# Nanobody designs against holo-[acyl-carrier-protein] synthase

The target is a bacterial holo-[acyl-carrier-protein] synthase.

Target sequence: MSTHKIKKPGIMVAGIGVDIVSVQRIRKLSEKWPLHFGNKIFTDAEIEYCTSKTGSAVFQSFAVRFAAKEAFKKALTAAGKNLFLNWKDVWVAHSKDDVPVLQFSNRLKNETAHWRFHVSLSHESTVAVAVVLIETKD

Starting nanobody (numbered sequentially, like the target): EVQLVESGGGLVQAGGSLRLSCAASGSISDSLVMRWYRQAPGKQRELVASIFSGGSTNYVDSVKGRFTISRDNAENTLYLQMNSLKPEDTAVYYCWDWPLKNVDVTYWGQGTQVTVSS

Folding the sequences together gives this model.
């Protein structure tokens, strides 16, 4: 029986997106468009997390979260989804093991419910990078 | 440059209330986040409450339900209403501001003493 026909594993990569962001670009964005930075791009949870850091880590943390939002958009496009996205529709949070995870607004939950999302983040003093991978569910 | 001046501290009996004010010399409407911190003798400075540009608030667990952070953008003033005060709330309270116009600079007030007697 079988499976003979496999459709397994039913899990496949549906899309992947990567984005690289200059930390200085994010500083300039906050200076040029403060209302968008404070009200439209980042959630209050992201702002609280990033502004709890000190020194250069503050804008490195903002930059990598910006990269994650962009990487998510690219991953969706690669998966064949052309959704209208607001910046606050997706954000980085952390599991209790301090592993970064993506969270979604109620507007996106139904559109993304059939997929599993993974995010990986890295940054240094001048550059941040985020990768988002979309897996199918069975 | 923004200057922050706290006021409203003092001596109060346990169970009492105080309202702290933090007057800013410039507009606070552009602030990304404003906060109250406190520092008890011999302890590290700790976050008490945050208020964000969109108006939402966050509190440390030990003060939830007793303290309320708020701001008045027209008066350029941040407030902390402190109710049901306990001796453990005794500290110097500092306001803190991060205006987006000066993204590399945060501002601290000089602090106001709150003493809660039993």

All structures and changes in binding described here are predictions, not measurements.

Design 1. The starting nanobody receives S56->R in CDR2 and L100->K in CDR3. S56 hydrogen-bonds to target D44, and L100 rests against target P34. The design is predicted to bind much worse, and no reliable complex emerges. Although arginine could pair with an aspartate, it may be too long here, or lysine may be a poor substitute in a nonpolar contact.

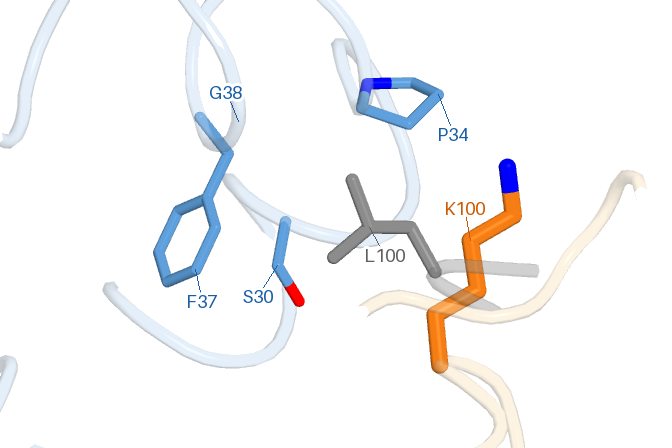
L100->K near target S30, P34, F37 and G38, with the old side chain gray, the new one orange and the target's residues blue. Throughout, dashed lines are the polar contacts of just the one model drawn; the discussion ignores those that don't recur across predictions.

Design 2. F52->N and S53->Y alter neighbors in CDR2. F52 lies across target D44, I47 and E48, while S53 hydrogen-bonds to target N39. The pair is predicted to be strongly deleterious. The binder cannot be placed with confidence, perhaps because it gives up both a broad ring contact and a compact hydrogen-bonding group.

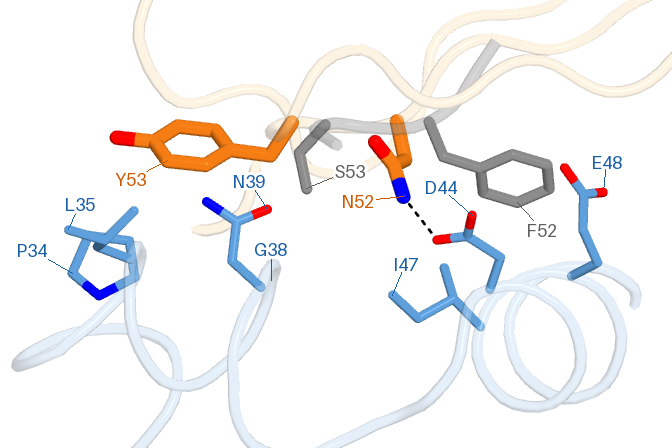
F52->N and S53->Y near target L35, N39, D44, I47 and E48.

Design 3. F52->S takes the same ring off target D44, I47 and E48, and G54->D replaces a CDR2 glycine that grazes target N39. Predicted binding is much worse, with no dependable pose. Serine cannot cover the ring's footprint, and the added aspartate may be unwelcome beside an acidic surface.

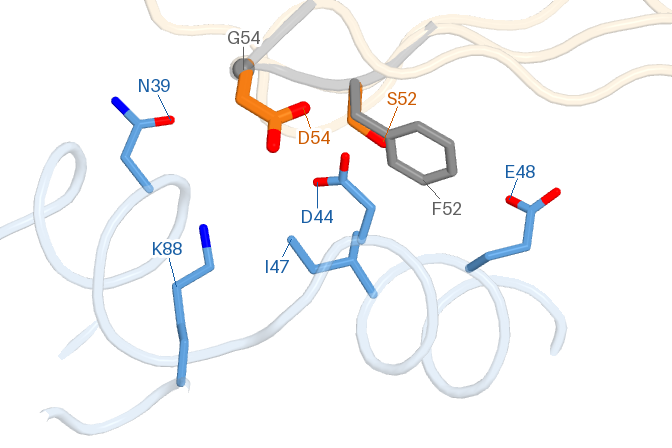
F52->S and G54->D, overlaid on the earlier pose, with target N39, D44, I47, E48 and K88.

Design 4. L32->S changes a CDR1 leucine nestled against target F37, I47 and F62, and D104->W changes a CDR3 aspartate that forms a salt bridge with target R27. These swaps are predicted to be highly deleterious, and the pose is uncertain. Losing either the hydrophobic contact or the charge pair could be responsible.

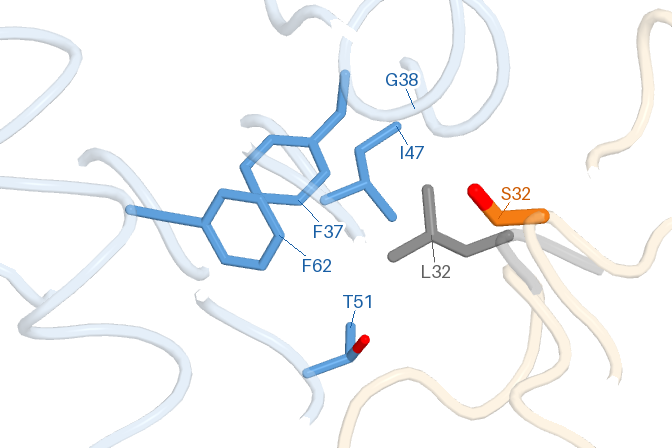
L32->S near target F37, I47 and F62.

Design 5. In CDR3, V103->D replaces a valine touching target E31 and F59, and T106->R replaces a threonine with no lasting target contact. This design is predicted to bind better and becomes the current lead. Neither new side chain holds a stable contact. Elsewhere, binder L32 gains target G38 and N39, while binder S53 loses its hydrogen bond to N39. These changes do not clearly explain the gain.

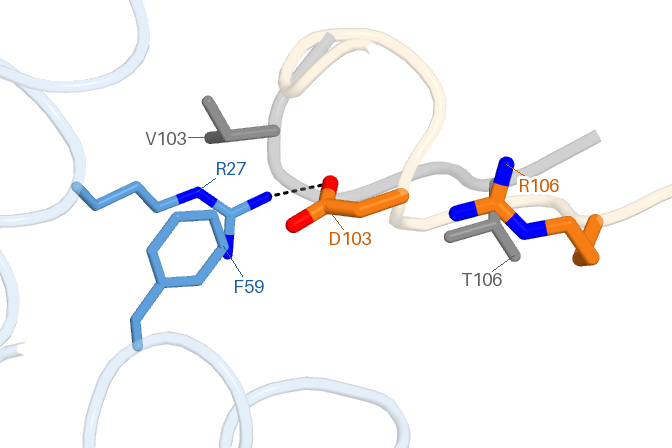
V103->D and T106->R, with the old binder overlaid on the new pose, near target R27 and F59.

Design 6. The current lead receives L32->F and K101->E. L32 now sits against target G38, N39 and I47, and K101 in CDR3 only brushes target E31. The result is predicted to bind far worse and has no trustworthy pose. A ring may crowd the leucine's site, or the new glutamate may be repelled by target E31.

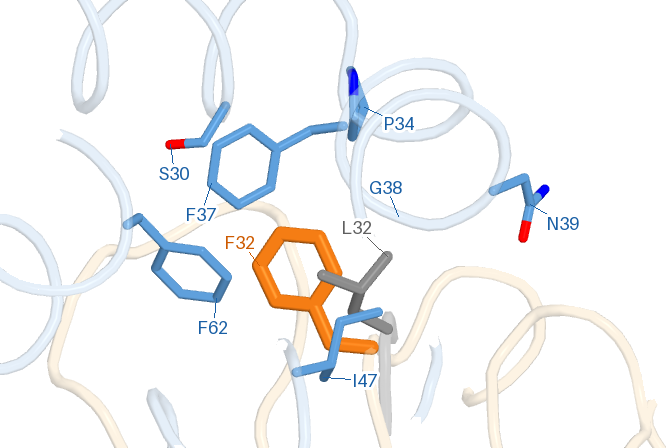
L32->F near target P34, F37, G38, N39 and I47.

Design 7. W98->F and V105->P both lie in CDR3. W98 covers target T51, V58, F59 and F62, whereas V105 makes no persistent contact. The combination is predicted to be beneficial, and the current lead now carries both swaps. F98 reaches the same residues as the tryptophan, and P105 has no stable partner. Binder S53 regains its bond to target N39, and binder W96 meets target T51. The smaller ring may seat more easily, or proline may stiffen the loop.

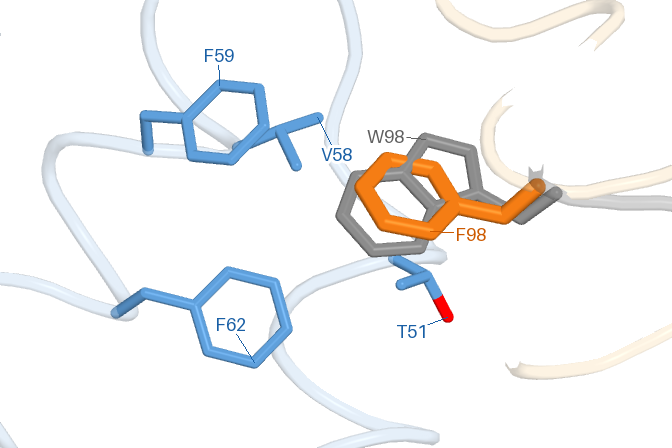
W98->F against target T51, V58, F59 and F62.

Design 8. D30->E lengthens a CDR1 residue that skims target P34 and L35, and F52->Y adds a hydroxyl to the ring on target D44, I47 and E48. Conservative as they look, the swaps are predicted to be strongly deleterious. No convincing complex forms, so any fault in the hydroxyl's fit is conjecture.

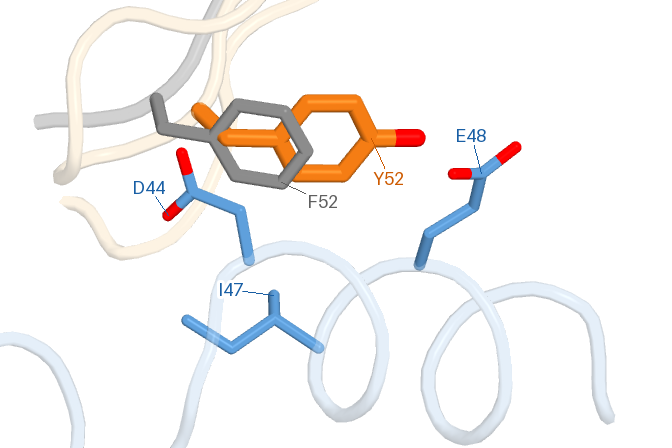
F52->Y beside target D44, I47 and E48.

Design 9. S56->N changes the hydrogen-bond partner of target D44, and D103->T changes a residue lightly touching target T54, G55 and V58. Binding is predicted to be better, making this the current lead. N56 keeps the bond to D44, T103 has no lasting contact, and binder P105 now rests on target T54. The amide may reach D44 more comfortably, or removing the charge at 103 may help CDR3 settle.

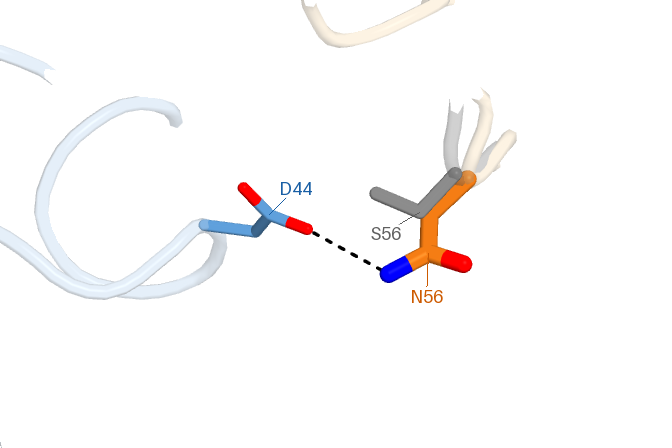
S56->N beside target D44.

Design 10. S31->P in CDR1, where serine grazes target L35, accompanies F52->Y at the ring covering target D44, I47 and E48. The design is predicted to bind much worse. P31 has no stable contact, and Y52 keeps the ring's partners. However, target E48 loses its salt bridge and backbone hydrogen bond with binder R35, as well as its hydrogen bond with binder S50. New contacts at target S30, L35 and D44 apparently do not compensate. The hydroxyl may disturb the E48 network, which would also fit design 8, though neither design tests it alone.

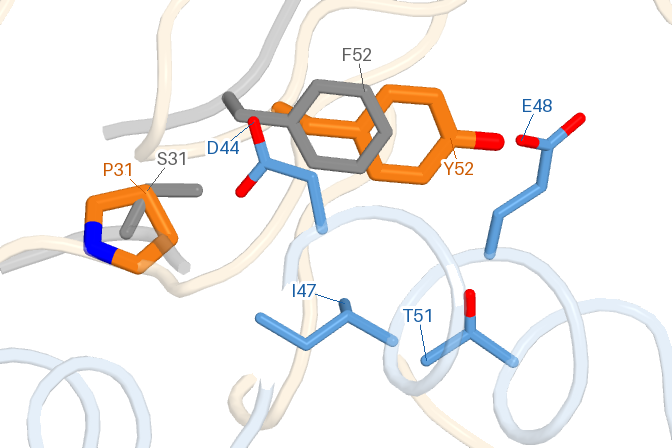
F52->Y and S31->P, with target D44, I47, E48 and T51.

Design 11. L32->N replaces the leucine against target P34, G38, N39 and I47, and P99->L replaces a CDR3 proline against target E31 and P34. The predicted effect is severely deleterious. N32 makes only glancing contact with target P34, L35 and I47, and L99 keeps P34 alone. Together with the serine and phenylalanine variants, this suggests that position 32 needs both leucine's size and its nonpolar character.

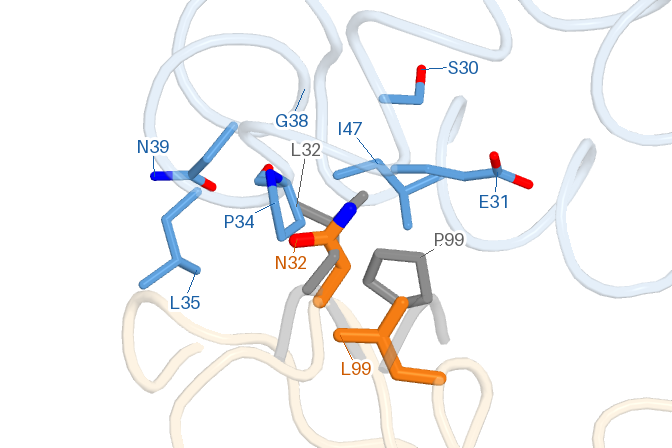
L32->N and P99->L near target E31, P34, G38, N39 and I47.

Design 12. F52->L changes the ring over target D44, I47 and E48, and S53->R changes the serine bonded to target N39. Much worse binding is predicted. L52 retains only D44, R53 lies against target L35 without the N39 bond, and binder P105 leaves target T54. Hydrophobicity alone seems insufficient at 52, where a flat ring covers more of the helix.

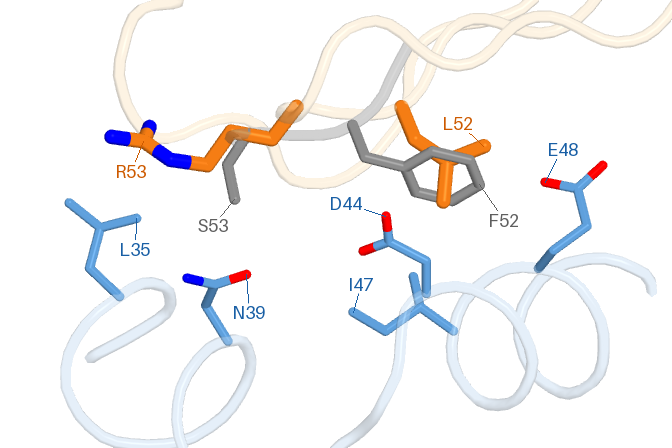
F52->L and S53->R near target L35, N39, D44, I47 and E48.

Design 13. N56->Y replaces the amide bonded to target D44, and F98->H replaces the ring on target T51, V58, F59 and F62. This pair is predicted to bind far worse. The nanobody adopts a different pose, with Y56 on target I47 and T51, and H98 touching and hydrogen-bonding to D44. Histidine may be too polar for the hydrophobic patch, and tyrosine, like arginine earlier, too large for position 56.

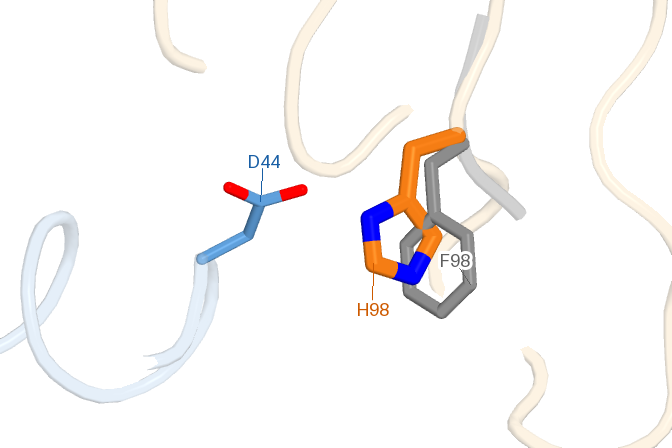
F98->H and target D44, with the old binder overlaid on the new pose.

Design 14. D30->N neutralizes a residue at the edge of target P34 and L35, and P105->R replaces the proline on target T54. The swaps are predicted to be deleterious. N30 just brushes P34, and R105 finds no stable partner. The pose shifts, moving binder L32 from target P34, G38 and N39 toward F37 and F62. Proline may have helped hold the earlier orientation.

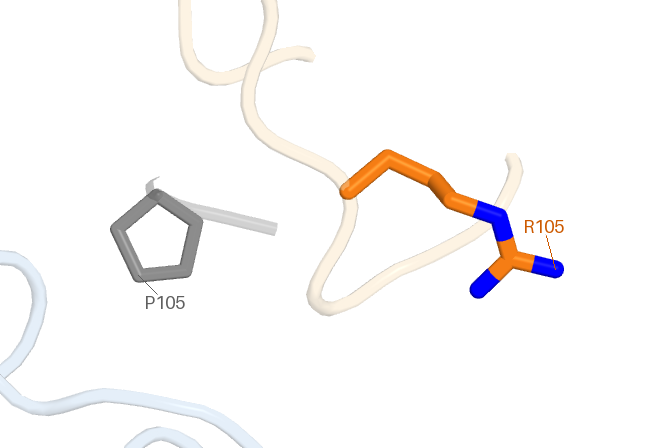
P105->R, with the old binder overlaid on the new pose and no target residue near enough to draw.

Design 15. In CDR2, S53->R replaces the serine bonded to target N39, and N58->Y replaces a residue now only grazing target E48. The design is predicted to bind much worse. R53 keeps the N39 bond and adds target L35, while Y58 remains marginal. However, binder L32 loses N39, and binder V33 loses target I47 and T51. Extra bulk in CDR2 may pry CDR1 away, consistent with the other large residues tried at 53.

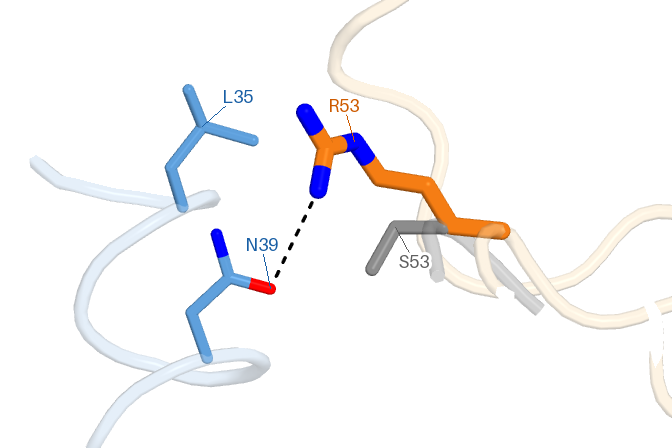
S53->R beside target L35 and N39.

Design 16. F98->L replaces the ring spanning target T51, V58, F59 and F62, and P105->Q replaces the contact with target T54. Together they are predicted to be strongly deleterious. L98 reaches only T51, Q105 makes no lasting contact, and the pose shifts, again drawing binder L32 toward target F37. Leucine seems too small to span the patch.

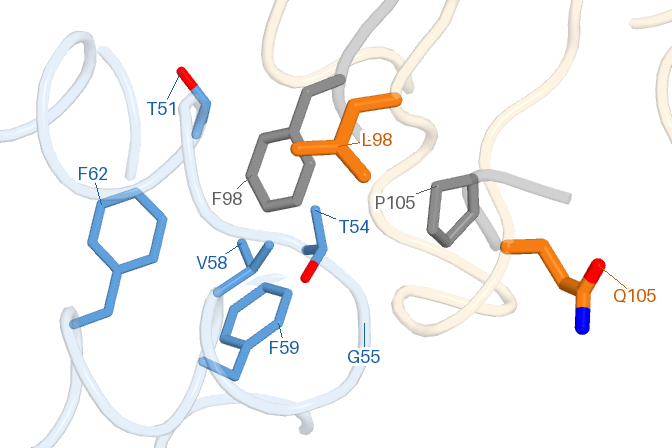
F98->L and P105->Q near target T51, T54, V58, F59 and F62.

Design 17. F98->L, at the same hydrophobic patch, is paired with P105->V, which restores the starting residue where proline meets target T54. Predicted binding is far worse, and the pose is unreliable. Since valine accompanied W98 in earlier leads, losing the aromatic ring is the likelier cause, though proline may also matter.

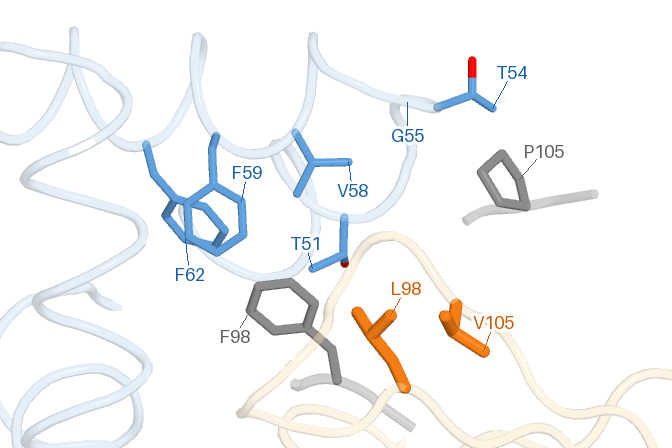
F98->L and P105->V near target T51, T54, V58, F59 and F62.

The best overall is design 9, which carries S56->N, W98->F, V103->T, V105->P and T106->R. It is predicted to bind much better than the starting nanobody, with a confidently modelled interface.

Final sequence: EVQLVESGGGLVQAGGSLRLSCAASGSISDSLVMRWYRQAPGKQRELVASIFSGGNTNYVDSVKGRFTISRDNAENTLYLQMNSLKPEDTAVYYCWDFPLKNTDPRYWGQGTQVTVSS

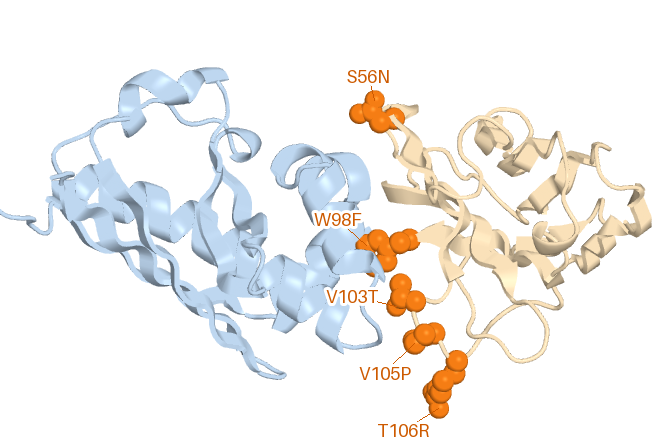
The final complex, with the target pale blue, the binder pale orange and side chains that differ from the start as orange spheres.

Every swap came paired with another, so preferences at single positions are inferences. The predictions favor three nonpolar anchors on this largely helical site: binder L32 against target P34, G38, N39 and I47; binder F52 across target D44, I47 and E48; and a hydrophobic aromatic at binder 98, phenylalanine in the best design, over target T51, V58, F59 and F62.

Around these anchors, the predictions favor compact polar residues, with binder S53 bonding to target N39 and binder N56 to target D44. Binder R35 and S50 hold target E48, and R35 joins binder V33 and W96 on target T51. Prolines at binder 99 and 105 add contacts at the rim, while 103 and 106 accept polar residues without direct partners. The predictions disfavor bulky residues at 53 or 56, leucine or histidine at 98, anything that loosens the E48 network, and every replacement tried for L32 or F52, even tyrosine at 52.